Interviewer: The target is the aliphatic sulfonates import ATP-binding protein SsuB 2: MAPHPGKLKPATKAVHVRDLARRFATKTILDGVDLDIEEGEFVALLGRSGSGKSTFLRALAGLDHGVEGTGTLETPESLSVVFQDARLLPWRTVIQNVTLGLTGASGQEAGRKALAEVGLAGRETAWPNQLSGGEQQRVALARSLVREPALLLADEPFGALDALTRLKMHDLLRELCARHRPAVLLVTHDVDEAISLADRILVLDEGRLIEDLKIDLPTPRDHGDPRFAQFRIQLLSRLGVELPGRKAA

The starting design is a 64-residue minibinder: PSDAELDAMIARLDPKIIEAEEQGFADAAELYALLRRFSREYPDLNPKQRETLNLMMGFVRKFV

This is the structural model for those sequences.
């Protein structure tokens, strides 16, 4: 009797993409993307404006309406998306936003725990318009993680925040990912943000991945580490930015 | 319609907006038009009902 191979689960990917192409009207936006993301892996996606970053994130999220394409695209059923706009429902309280789609007393308890995790214990009955932009994004993160998604997709989630608030949000996201262990795809234009947070950094250019860089810096990541600066220089170069006074390659 | 009946009608708009968000607001223009028609057809909403409807309309309009 041969053993049944289907009883063993292979190492599962959180994202499996092969030959992904996307086109809007006659313009090719994604032109053959291949990517695997492991469970619990934090991946950042960089690219210049018009590179296809948001189209890729939307394809993974199932939100690429009006876009035609081909290729293999497999994601977990349990995923959440965080956008630059927190998209809190302004006619609902903070806790009502976090517990969206949850039911019963266990849903309420999960929501309160999620709010405490983002430093907003005691703000359950507040309204979104009583919150700062950073506080609204903390609520959006709590909402995105309360259901324990296998994949978190984040599209410039801190892009509207000032620099100090953004640094605090990096620390928070780091803590939340350590606790909940989702796979993450972070779309950002901020190279330092990517180096600070990600296990891997991808660069998308004209619809193709041109870089897939493993970040093996110790945590917490120190901007004063010379290796941090080395990664920054490499990534800026791939994004088409040359440093002043640079010698010929 | 009574205040209680209007409250119930407005409460039924809430799950429509949540469902639309879950679908990425593909039909935001249609949803916004529905909310505007509601606002026009029931001009005697009390201040709380009016505020809730205005918040719903403003939120959905961002995605039109």
């Amino acid at each position: 009797m041969a053993p049944h191979p289907g009883k063993l689960k292979p190492a599962t990917k959180a994202v499996h993409v092969r030959d992904l192409a996307r086109r809007f009207a006659t313009k090719t936006i994604l032109d053959g993307v291949d990517l695997d993301i492991e469970e619990g892996e934090f991946v950042a996606l960089l690219g210049r404006s018009g590179s296809g970053k948001s189209t890729f994130l939307r394809a993974l999220a199932g939100l690429d309406h009006g876009v035609e394409g081909t290729g293999t695209l497999e994601t977990p059923e349990s995923l959440s998306v965080v956008f630059q706009d927190a998209r809190l429902l302004p006619w609902r309280t903070v806790i009502q936003n976090v517990t969206l789609g949850l039911t019963g007393a266990s849903g309420q308890e999960a929501g309160r725990k999620a709010l405490a995790e983002v430093g907003l214990a005691g703000r359950e009955t507040a309204w979104p318009n009583q919150l700062s932009g950073g506080e609204q994004q903390r609520v959006a993160l709590a909402r995105s993680l309360v259901r324990e998604p296998a994949l978190l997709l984040a599209d410039e989630p801190f892009g509207a925040l000032d620099a100090l608030t953004r640094l605090k949000m990096h620390d928070l996201l780091r803590e939340l990912c350590a606790r909940h262990r989702p796979a993450v795809l972070l779309v950002t234009h901020d190279v330092d943000e990517a180096i600070s947070l990600a296990d891997r950094i991808l660069v998308l250019d004209e619809g193709r991945l041109i870089e897939d860089l493993k970040i093996d810096l110790p945590t917490p990541r120190d901007h004063g580490d010379p290796r941090f600066a080395q990664f920054r220089i490499q990534l800026l170069s791939r994004l088409g930015v040359e440093l002043p006074g640079r010698k010929a390659a | 319609p009574s205040d209680a009946e209007l409250d119930a009608m407005i409460a039924r708009l809430d799950p429509k907006i949540i469902e639309a968000e879950e679908q990425g607001f593909a039909d935001a223009a249609e949803l916004y038009a529905l909310l505007r028609r509601f606002s026009r057809e029931y001009p005697d909403l009390n201040p709380k009902q009016r505020e809730t409807l205005n918040l719903m309309m403003g939120f959905v309009r961002k995605f039109v």

Where do they meet?

Designer: Mainly along a target loop bearing Asp85, Arg87, Leu89, Pro90, Trp91 and Arg92, with His65 on another loop. The binder presents its first and third helices and the loop after the first. Every structure and binding outcome here is computed, not measured.

Interviewer: The first step swaps the binder's glutamate 21 to lysine and threonine 52 to aspartate. Glu21 grazes the target's Arg87 and Leu89, and Thr52 grazes Trp91. What happens?

Designer: A large predicted loss, with no reliable placement of the binder. Lysine may repel Arg87, and aspartate may be costly to bury beside Trp91.

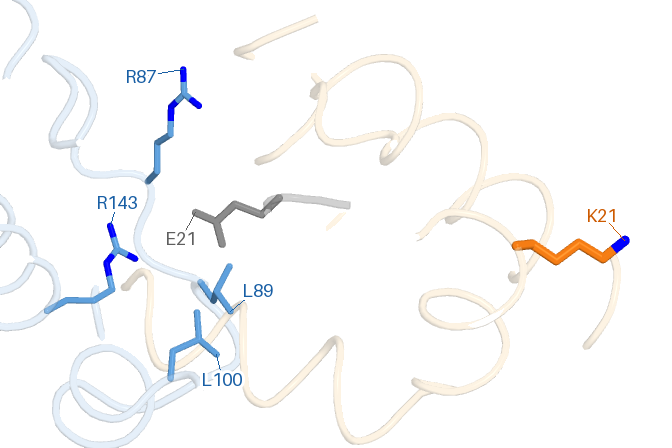
Glutamate 21 to lysine, overlaid on the earlier pose near Arg87 and Leu89, with the old side chain gray, the new one orange and target residues blue. Only one of the repeated predictions is pictured each time, with dashes for its possible hydrogen bonds; the text follows the consensus of the predictions, so the two can differ.

Interviewer: What about alanine 26 to leucine with phenylalanine 63 to asparagine? They rest against the target's His65 and Arg87, respectively.

Designer: Predicted affinity is far lower, and the pose is uncertain. Leucine could crowd His65, while asparagine lacks the broad ring that can lie along an arginine.

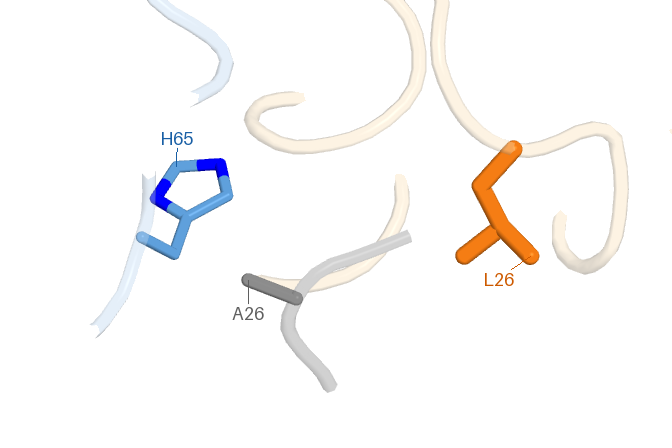
Alanine 26 to leucine, overlaid on the earlier pose beside the target's His65.

Interviewer: And alanine 26 to glycine with lysine 62 to glutamine? Ala26 meets His65, and Lys62 forms a salt bridge with the target's Asp85.

Designer: The pair is predicted to impair binding severely. No dependable pose emerges, but glycine may loosen the binder's loop, and neutral glutamine cannot form a salt bridge.

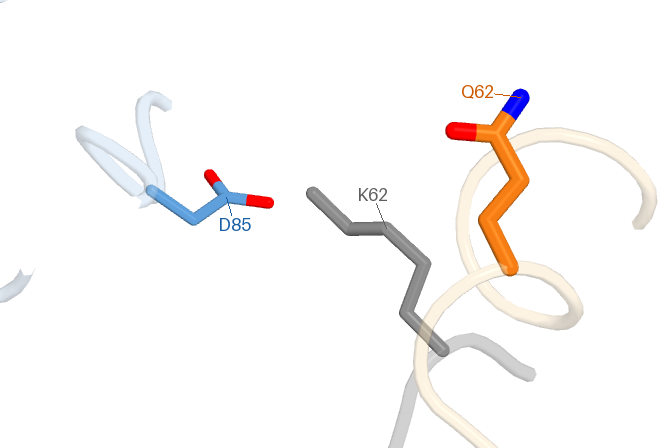
Lysine 62 to glutamine, overlaid on the earlier pose beside the target's Asp85.

Interviewer: Next come isoleucine 17 to lysine and phenylalanine 59 to tryptophan. Ile17 leans on the target's Trp91, while Phe59 nestles among Arg87, Leu89, Pro90 and Trp91.

Designer: The predicted loss is large, and the binder's position is unresolved. Lysine brings charge to a nonpolar contact, and tryptophan may be too big for that niche.

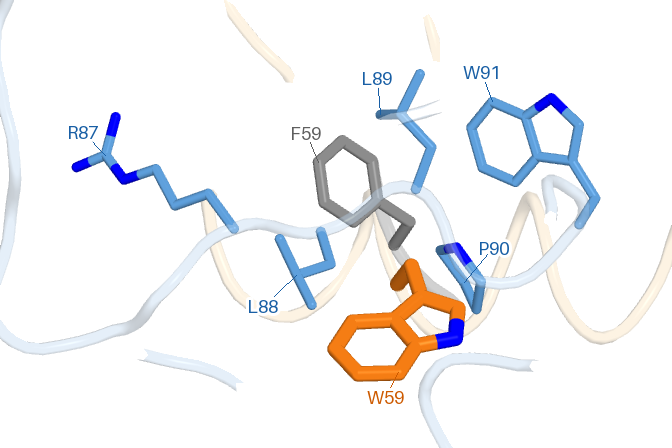
Phenylalanine 59 to tryptophan, overlaid on the earlier pose along target residues Arg87 to Trp91.

Interviewer: How about glutamine 23 to arginine with methionine 56 to serine? Gln23 has a backbone hydrogen bond to the target's His65, and Met56 lies against Trp91.

Designer: Predicted affinity drops steeply, leaving no trustworthy pose. Serine is probably too short and polar to cover Trp91. Arginine's part is unclear.

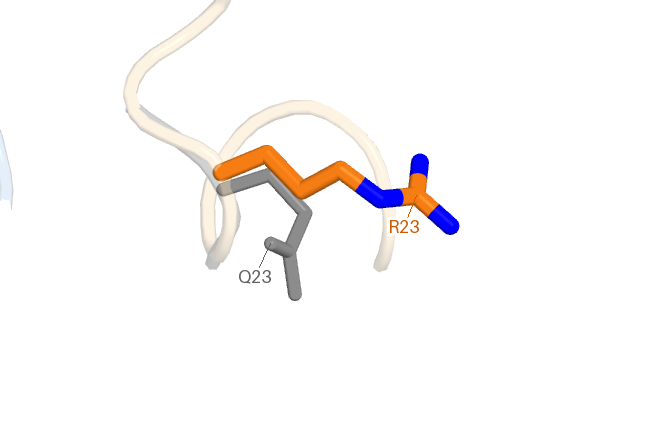
Glutamine 23 to arginine, overlaid on the earlier pose, with no target residue close enough to draw.

Interviewer: Suppose we swap threonine 52 to tryptophan and phenylalanine 59 to glutamate. Thr52 skims Trp91, and Phe59 fills the niche beside it.

Designer: That brings a large predicted loss, again without a settled pose. Glutamate puts charge into a mostly nonpolar niche, and the added tryptophan may not fit.

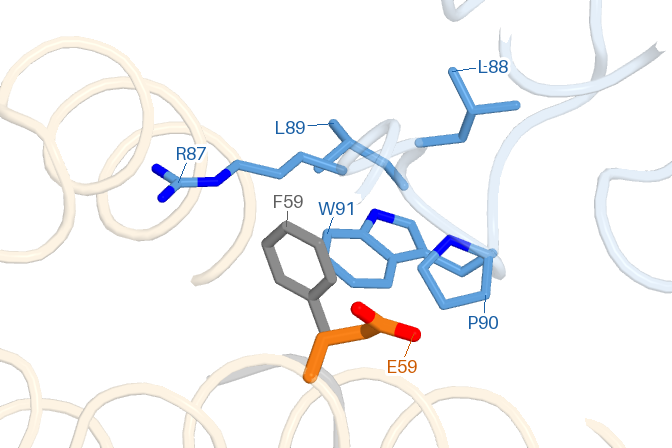
Phenylalanine 59 to glutamate, overlaid on the earlier pose along target residues Arg87 to Trp91.

Interviewer: What of leucine 6 to isoleucine and serine 39 to aspartate, in the binder's first and second helices? Neither keeps steady contact with the target.

Designer: They are predicted to improve binding, and both enter the working design. The new residues also stay clear of the target, so contacts don't explain the result.

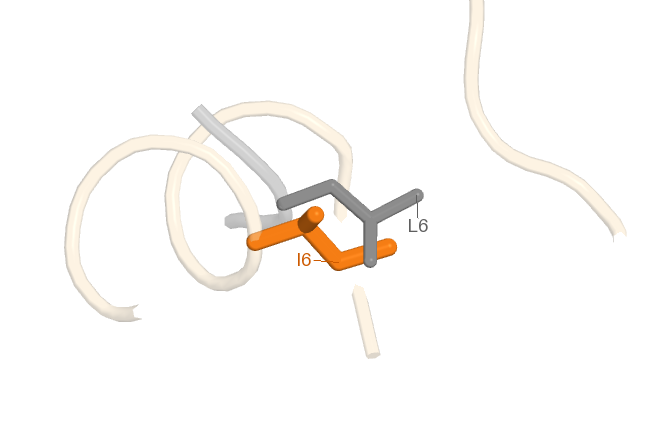
Leucine 6 to isoleucine, with no target residue close enough to draw.

Interviewer: From there, isoleucine 17 to tyrosine and isoleucine 18 to glutamate? Ile17 touches the target's Trp91, and Ile18 its Leu89 and Leu100.

Designer: Predicted affinity is much lower. Tyr17 still meets Trp91. Glu18 keeps Leu100 and hydrogen-bonds to the backbone of the target's Gly101, but leaves Leu89. A charge probably suits these leucines poorly, though tyrosine's bulk may also matter.

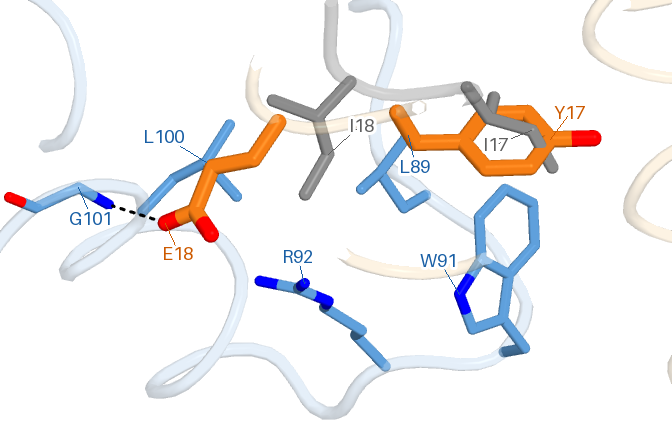
Isoleucine 17 to tyrosine and isoleucine 18 to glutamate, near the target's Leu89, Trp91, Leu100 and Gly101.

Interviewer: Then alanine 26 to serine, where the binder meets His65, and phenylalanine 59 to leucine, in the niche by Pro90?

Designer: A heavy predicted loss follows, and the pose is unreliable. Leucine is nonpolar but may underfill the niche, while serine adds polarity against His65.

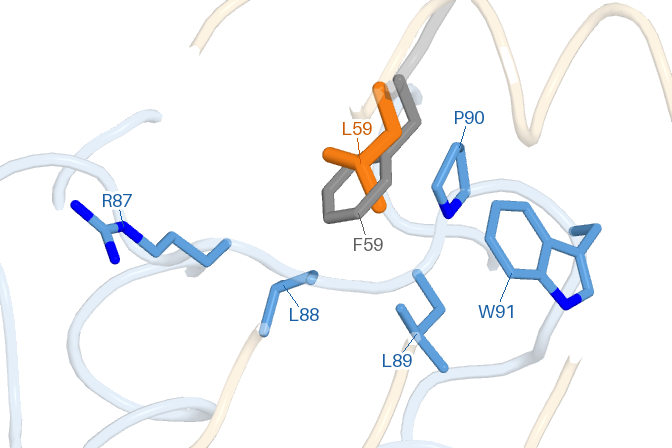
Phenylalanine 59 to leucine, along target residues Arg87 to Trp91.

Interviewer: Consider glutamine 23 to glutamate and methionine 56 to phenylalanine. The old residues supply the backbone hydrogen bond to His65 and contact with Trp91.

Designer: These swaps are predicted to impair binding greatly. Yet Glu23 hydrogen-bonds to His65, Phe56 meets Trp91, and the binder's Asp14 now presses against Trp91 too. The contacts offer no clear cause, though a rigid ring may fit less well than flexible methionine.

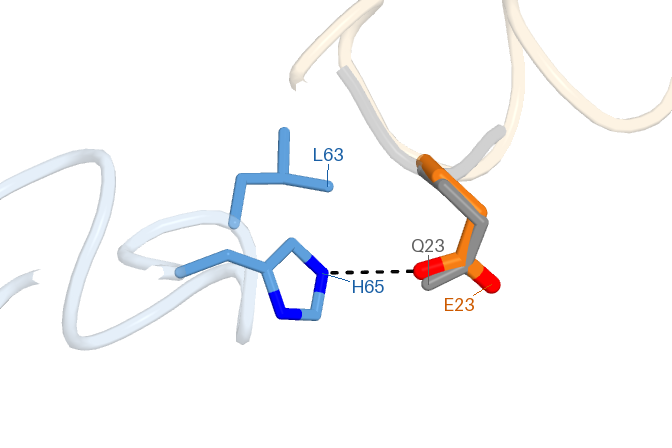
Glutamine 23 to glutamate, near the target's Leu63 and His65.

Interviewer: What if phenylalanine 59 to leucine comes with aspartate 14 to glutamate? Phe59 spans its niche, while Asp14 hydrogen-bonds to Trp91 and forms a salt bridge with the target's Arg92.

Designer: Predicted affinity falls sharply. Glu14 keeps those interactions and also leans on Trp91, and the binder's Gln23 gains a hydrogen bond to His65. But Leu59 reaches only Pro90 and Trp91. Losing Arg87 and Leu89 is the likelier cause.

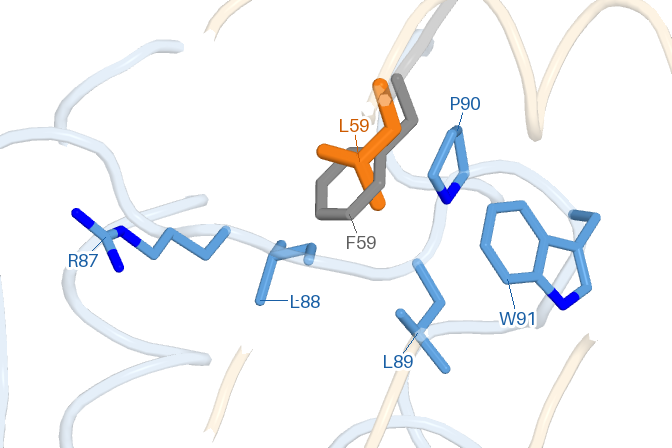
Phenylalanine 59 to leucine, with the target's Arg87, Leu89, Pro90 and Trp91.

Interviewer: And glutamate 22 to alanine with methionine 56 to tyrosine? Glu22 brushes the target's Leu63, and Met56 covers part of Trp91.

Designer: The predicted loss is large, with no credible placement. Tyrosine may be too bulky beside Trp91, though alanine's share can't be separated.

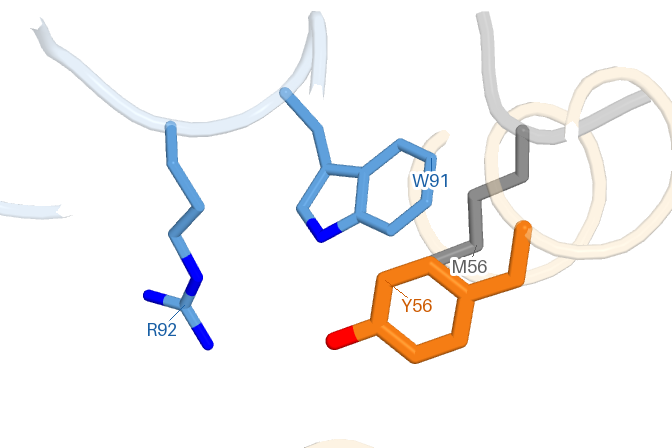
Methionine 56 to tyrosine, near the target's Trp91 and Arg92.

Interviewer: Now aspartate 14 to serine and alanine 26 to proline. Asp14 engages Trp91 and Arg92, and Ala26 sits against His65.

Designer: That gives a predicted gain, and the working design takes both. Ser14 gives up the salt bridge but keeps a hydrogen bond to Trp91 and nestles against it. Pro26 still meets His65 and may stiffen the binder's loop. Either swap could be responsible.

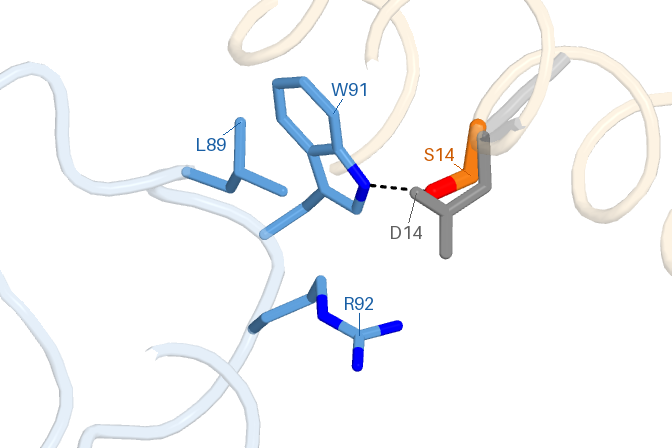
Aspartate 14 to serine, near the target's Leu89, Trp91 and Arg92.

Interviewer: What about glutamine 23 to threonine and glycine 24 to tryptophan? Gln23 has its backbone bond to His65, and Gly24 just reaches the target's Leu63.

Designer: Predicted affinity is far lower. Trp24 contacts the target's Leu57, Arg58, Leu63 and Phe83, but Thr23 only skims Leu63 and His65, and the binder's Pro26 loses His65. The large ring may push the loop out of place.

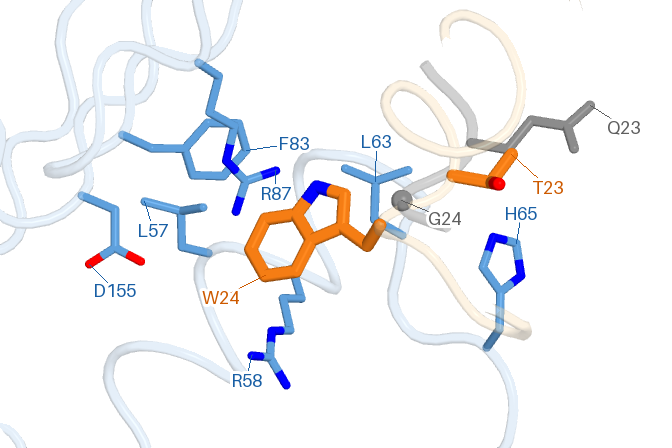
Glutamine 23 to threonine and glycine 24 to tryptophan, near the target's Leu57, Arg58, Leu63, His65 and Phe83.

Interviewer: How do lysine 62 to arginine and phenylalanine 63 to isoleucine fare? Lys62 pairs with Asp85, and Phe63 lies along Arg87.

Designer: They are predicted to impair binding badly. Arg62 keeps the salt bridge, but Ile63 makes no lasting target contact, and the binder's Glu21 loses a salt bridge it has with Arg87 in the working design. The missing aromatic ring is a plausible cause.

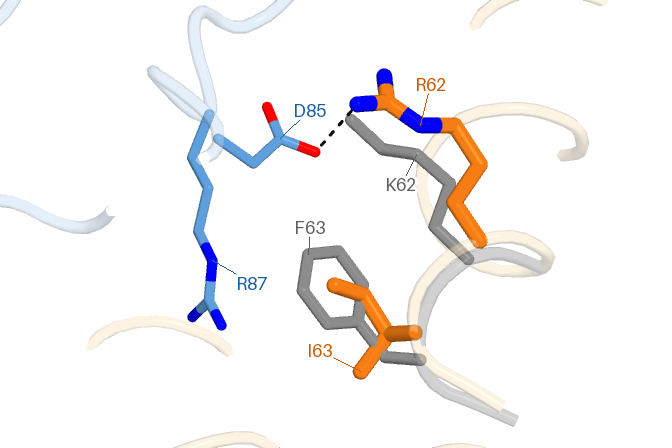
Lysine 62 to arginine and phenylalanine 63 to isoleucine, beside the target's Asp85 and Arg87.

Interviewer: Take methionine 56 to tyrosine with lysine 62 to histidine, changing the partners of Trp91 and Asp85.

Designer: There is a large predicted loss and no convincing pose. Tyrosine may again crowd Trp91, while histidine, shorter and mostly neutral, probably pairs poorly with Asp85.

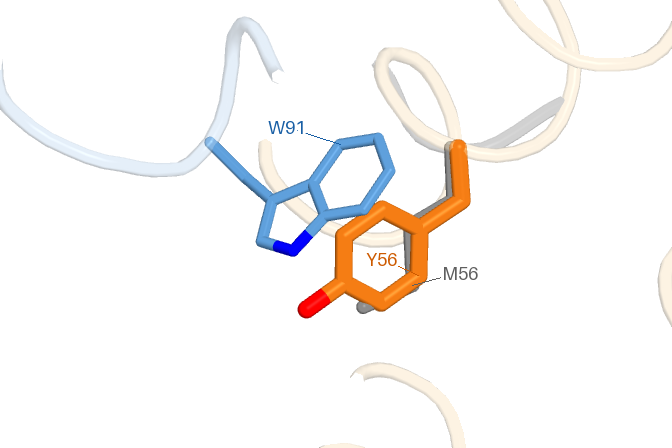
Methionine 56 to tyrosine, overlaid on the earlier pose beside the target's Trp91.

Interviewer: And proline 15 to glutamate with glutamate 21 to methionine? Pro15 has no steady target contact, while Glu21 lies against Arg87 and forms that salt bridge.

Designer: Predicted affinity is higher, so both join the working design. Glu15 brushes the target's Arg92, and Met21 trades Arg87 for Leu89. Nonpolar contact may be worth more here than the salt bridge, though the swap at 15 could also contribute.

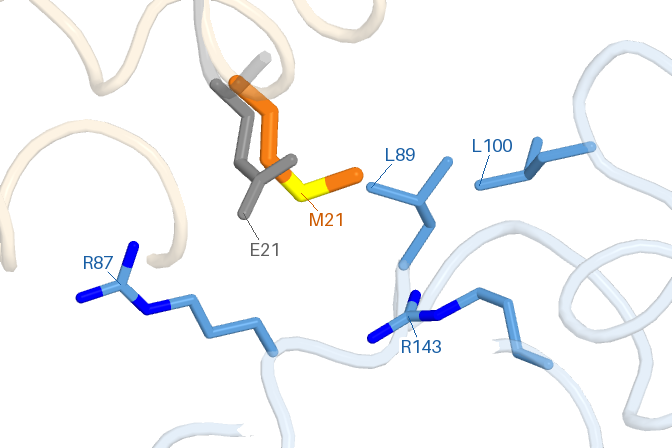
Glutamate 21 to methionine, near the target's Arg87, Leu89, Leu100 and Arg143.

Interviewer: What about isoleucine 18 to valine and glutamate 22 to glutamine? Ile18 touches Leu89 and Leu100, and Glu22 grazes Leu63.

Designer: Predicted binding is essentially unchanged, so the working design stays. Val18 keeps only Leu100, Gln22 still grazes Leu63, and the binder's Ser14 gains a hydrogen bond to Arg92. Small gains and losses may cancel.

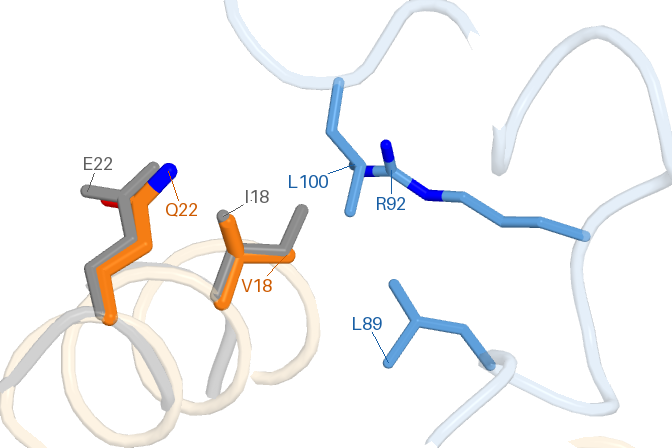
Isoleucine 18 to valine and glutamate 22 to glutamine, with the target's Leu89, Arg92 and Leu100.

Interviewer: Which design comes out best overall?

Designer: The one carrying Ile6, Ser14, Glu15, Met21, Pro26 and Asp39. Its modelled interface is confident, and its predicted affinity is far higher than at the start.

Its sequence is: PSDAEIDAMIARLSEKIIEAMEQGFPDAAELYALLRRFDREYPDLNPKQRETLNLMMGFVRKFV

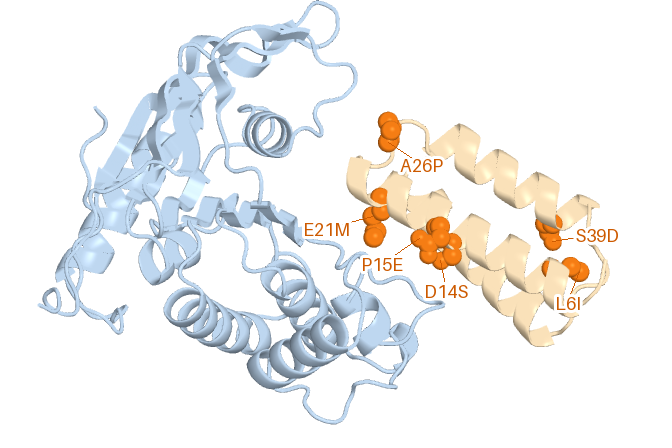
The final complex, with the target pale blue, the binder pale orange and side chains that differ from the start as orange spheres.

Interviewer: So what does this target want from a binder?

Designer: The swaps all come in pairs, so single-position lessons are inferences. The predictions favor a close nonpolar fit around the target's Leu89, Pro90 and Trp91. The binder's Phe59 is central, with Ile17, Thr52, Leu55 and flexible Met56 around Trp91. Met21 covers Leu89, and a branched nonpolar residue at 18 meets Leu100.

At the edges, they favor the binder's Ser14 hydrogen-bonding to Trp91, Lys62 pairing with Asp85, and Phe63 along Arg87. Gln23 and compact Pro26 hold the target's His65.

They disfavor charge at binder positions 17, 18, 52 and 59, positive charge at 21, rings at 56, bulk at 24, and replacing either Phe59 or Phe63. Extra contacts appear to count for little if they displace the ones holding the binder to the target's loops.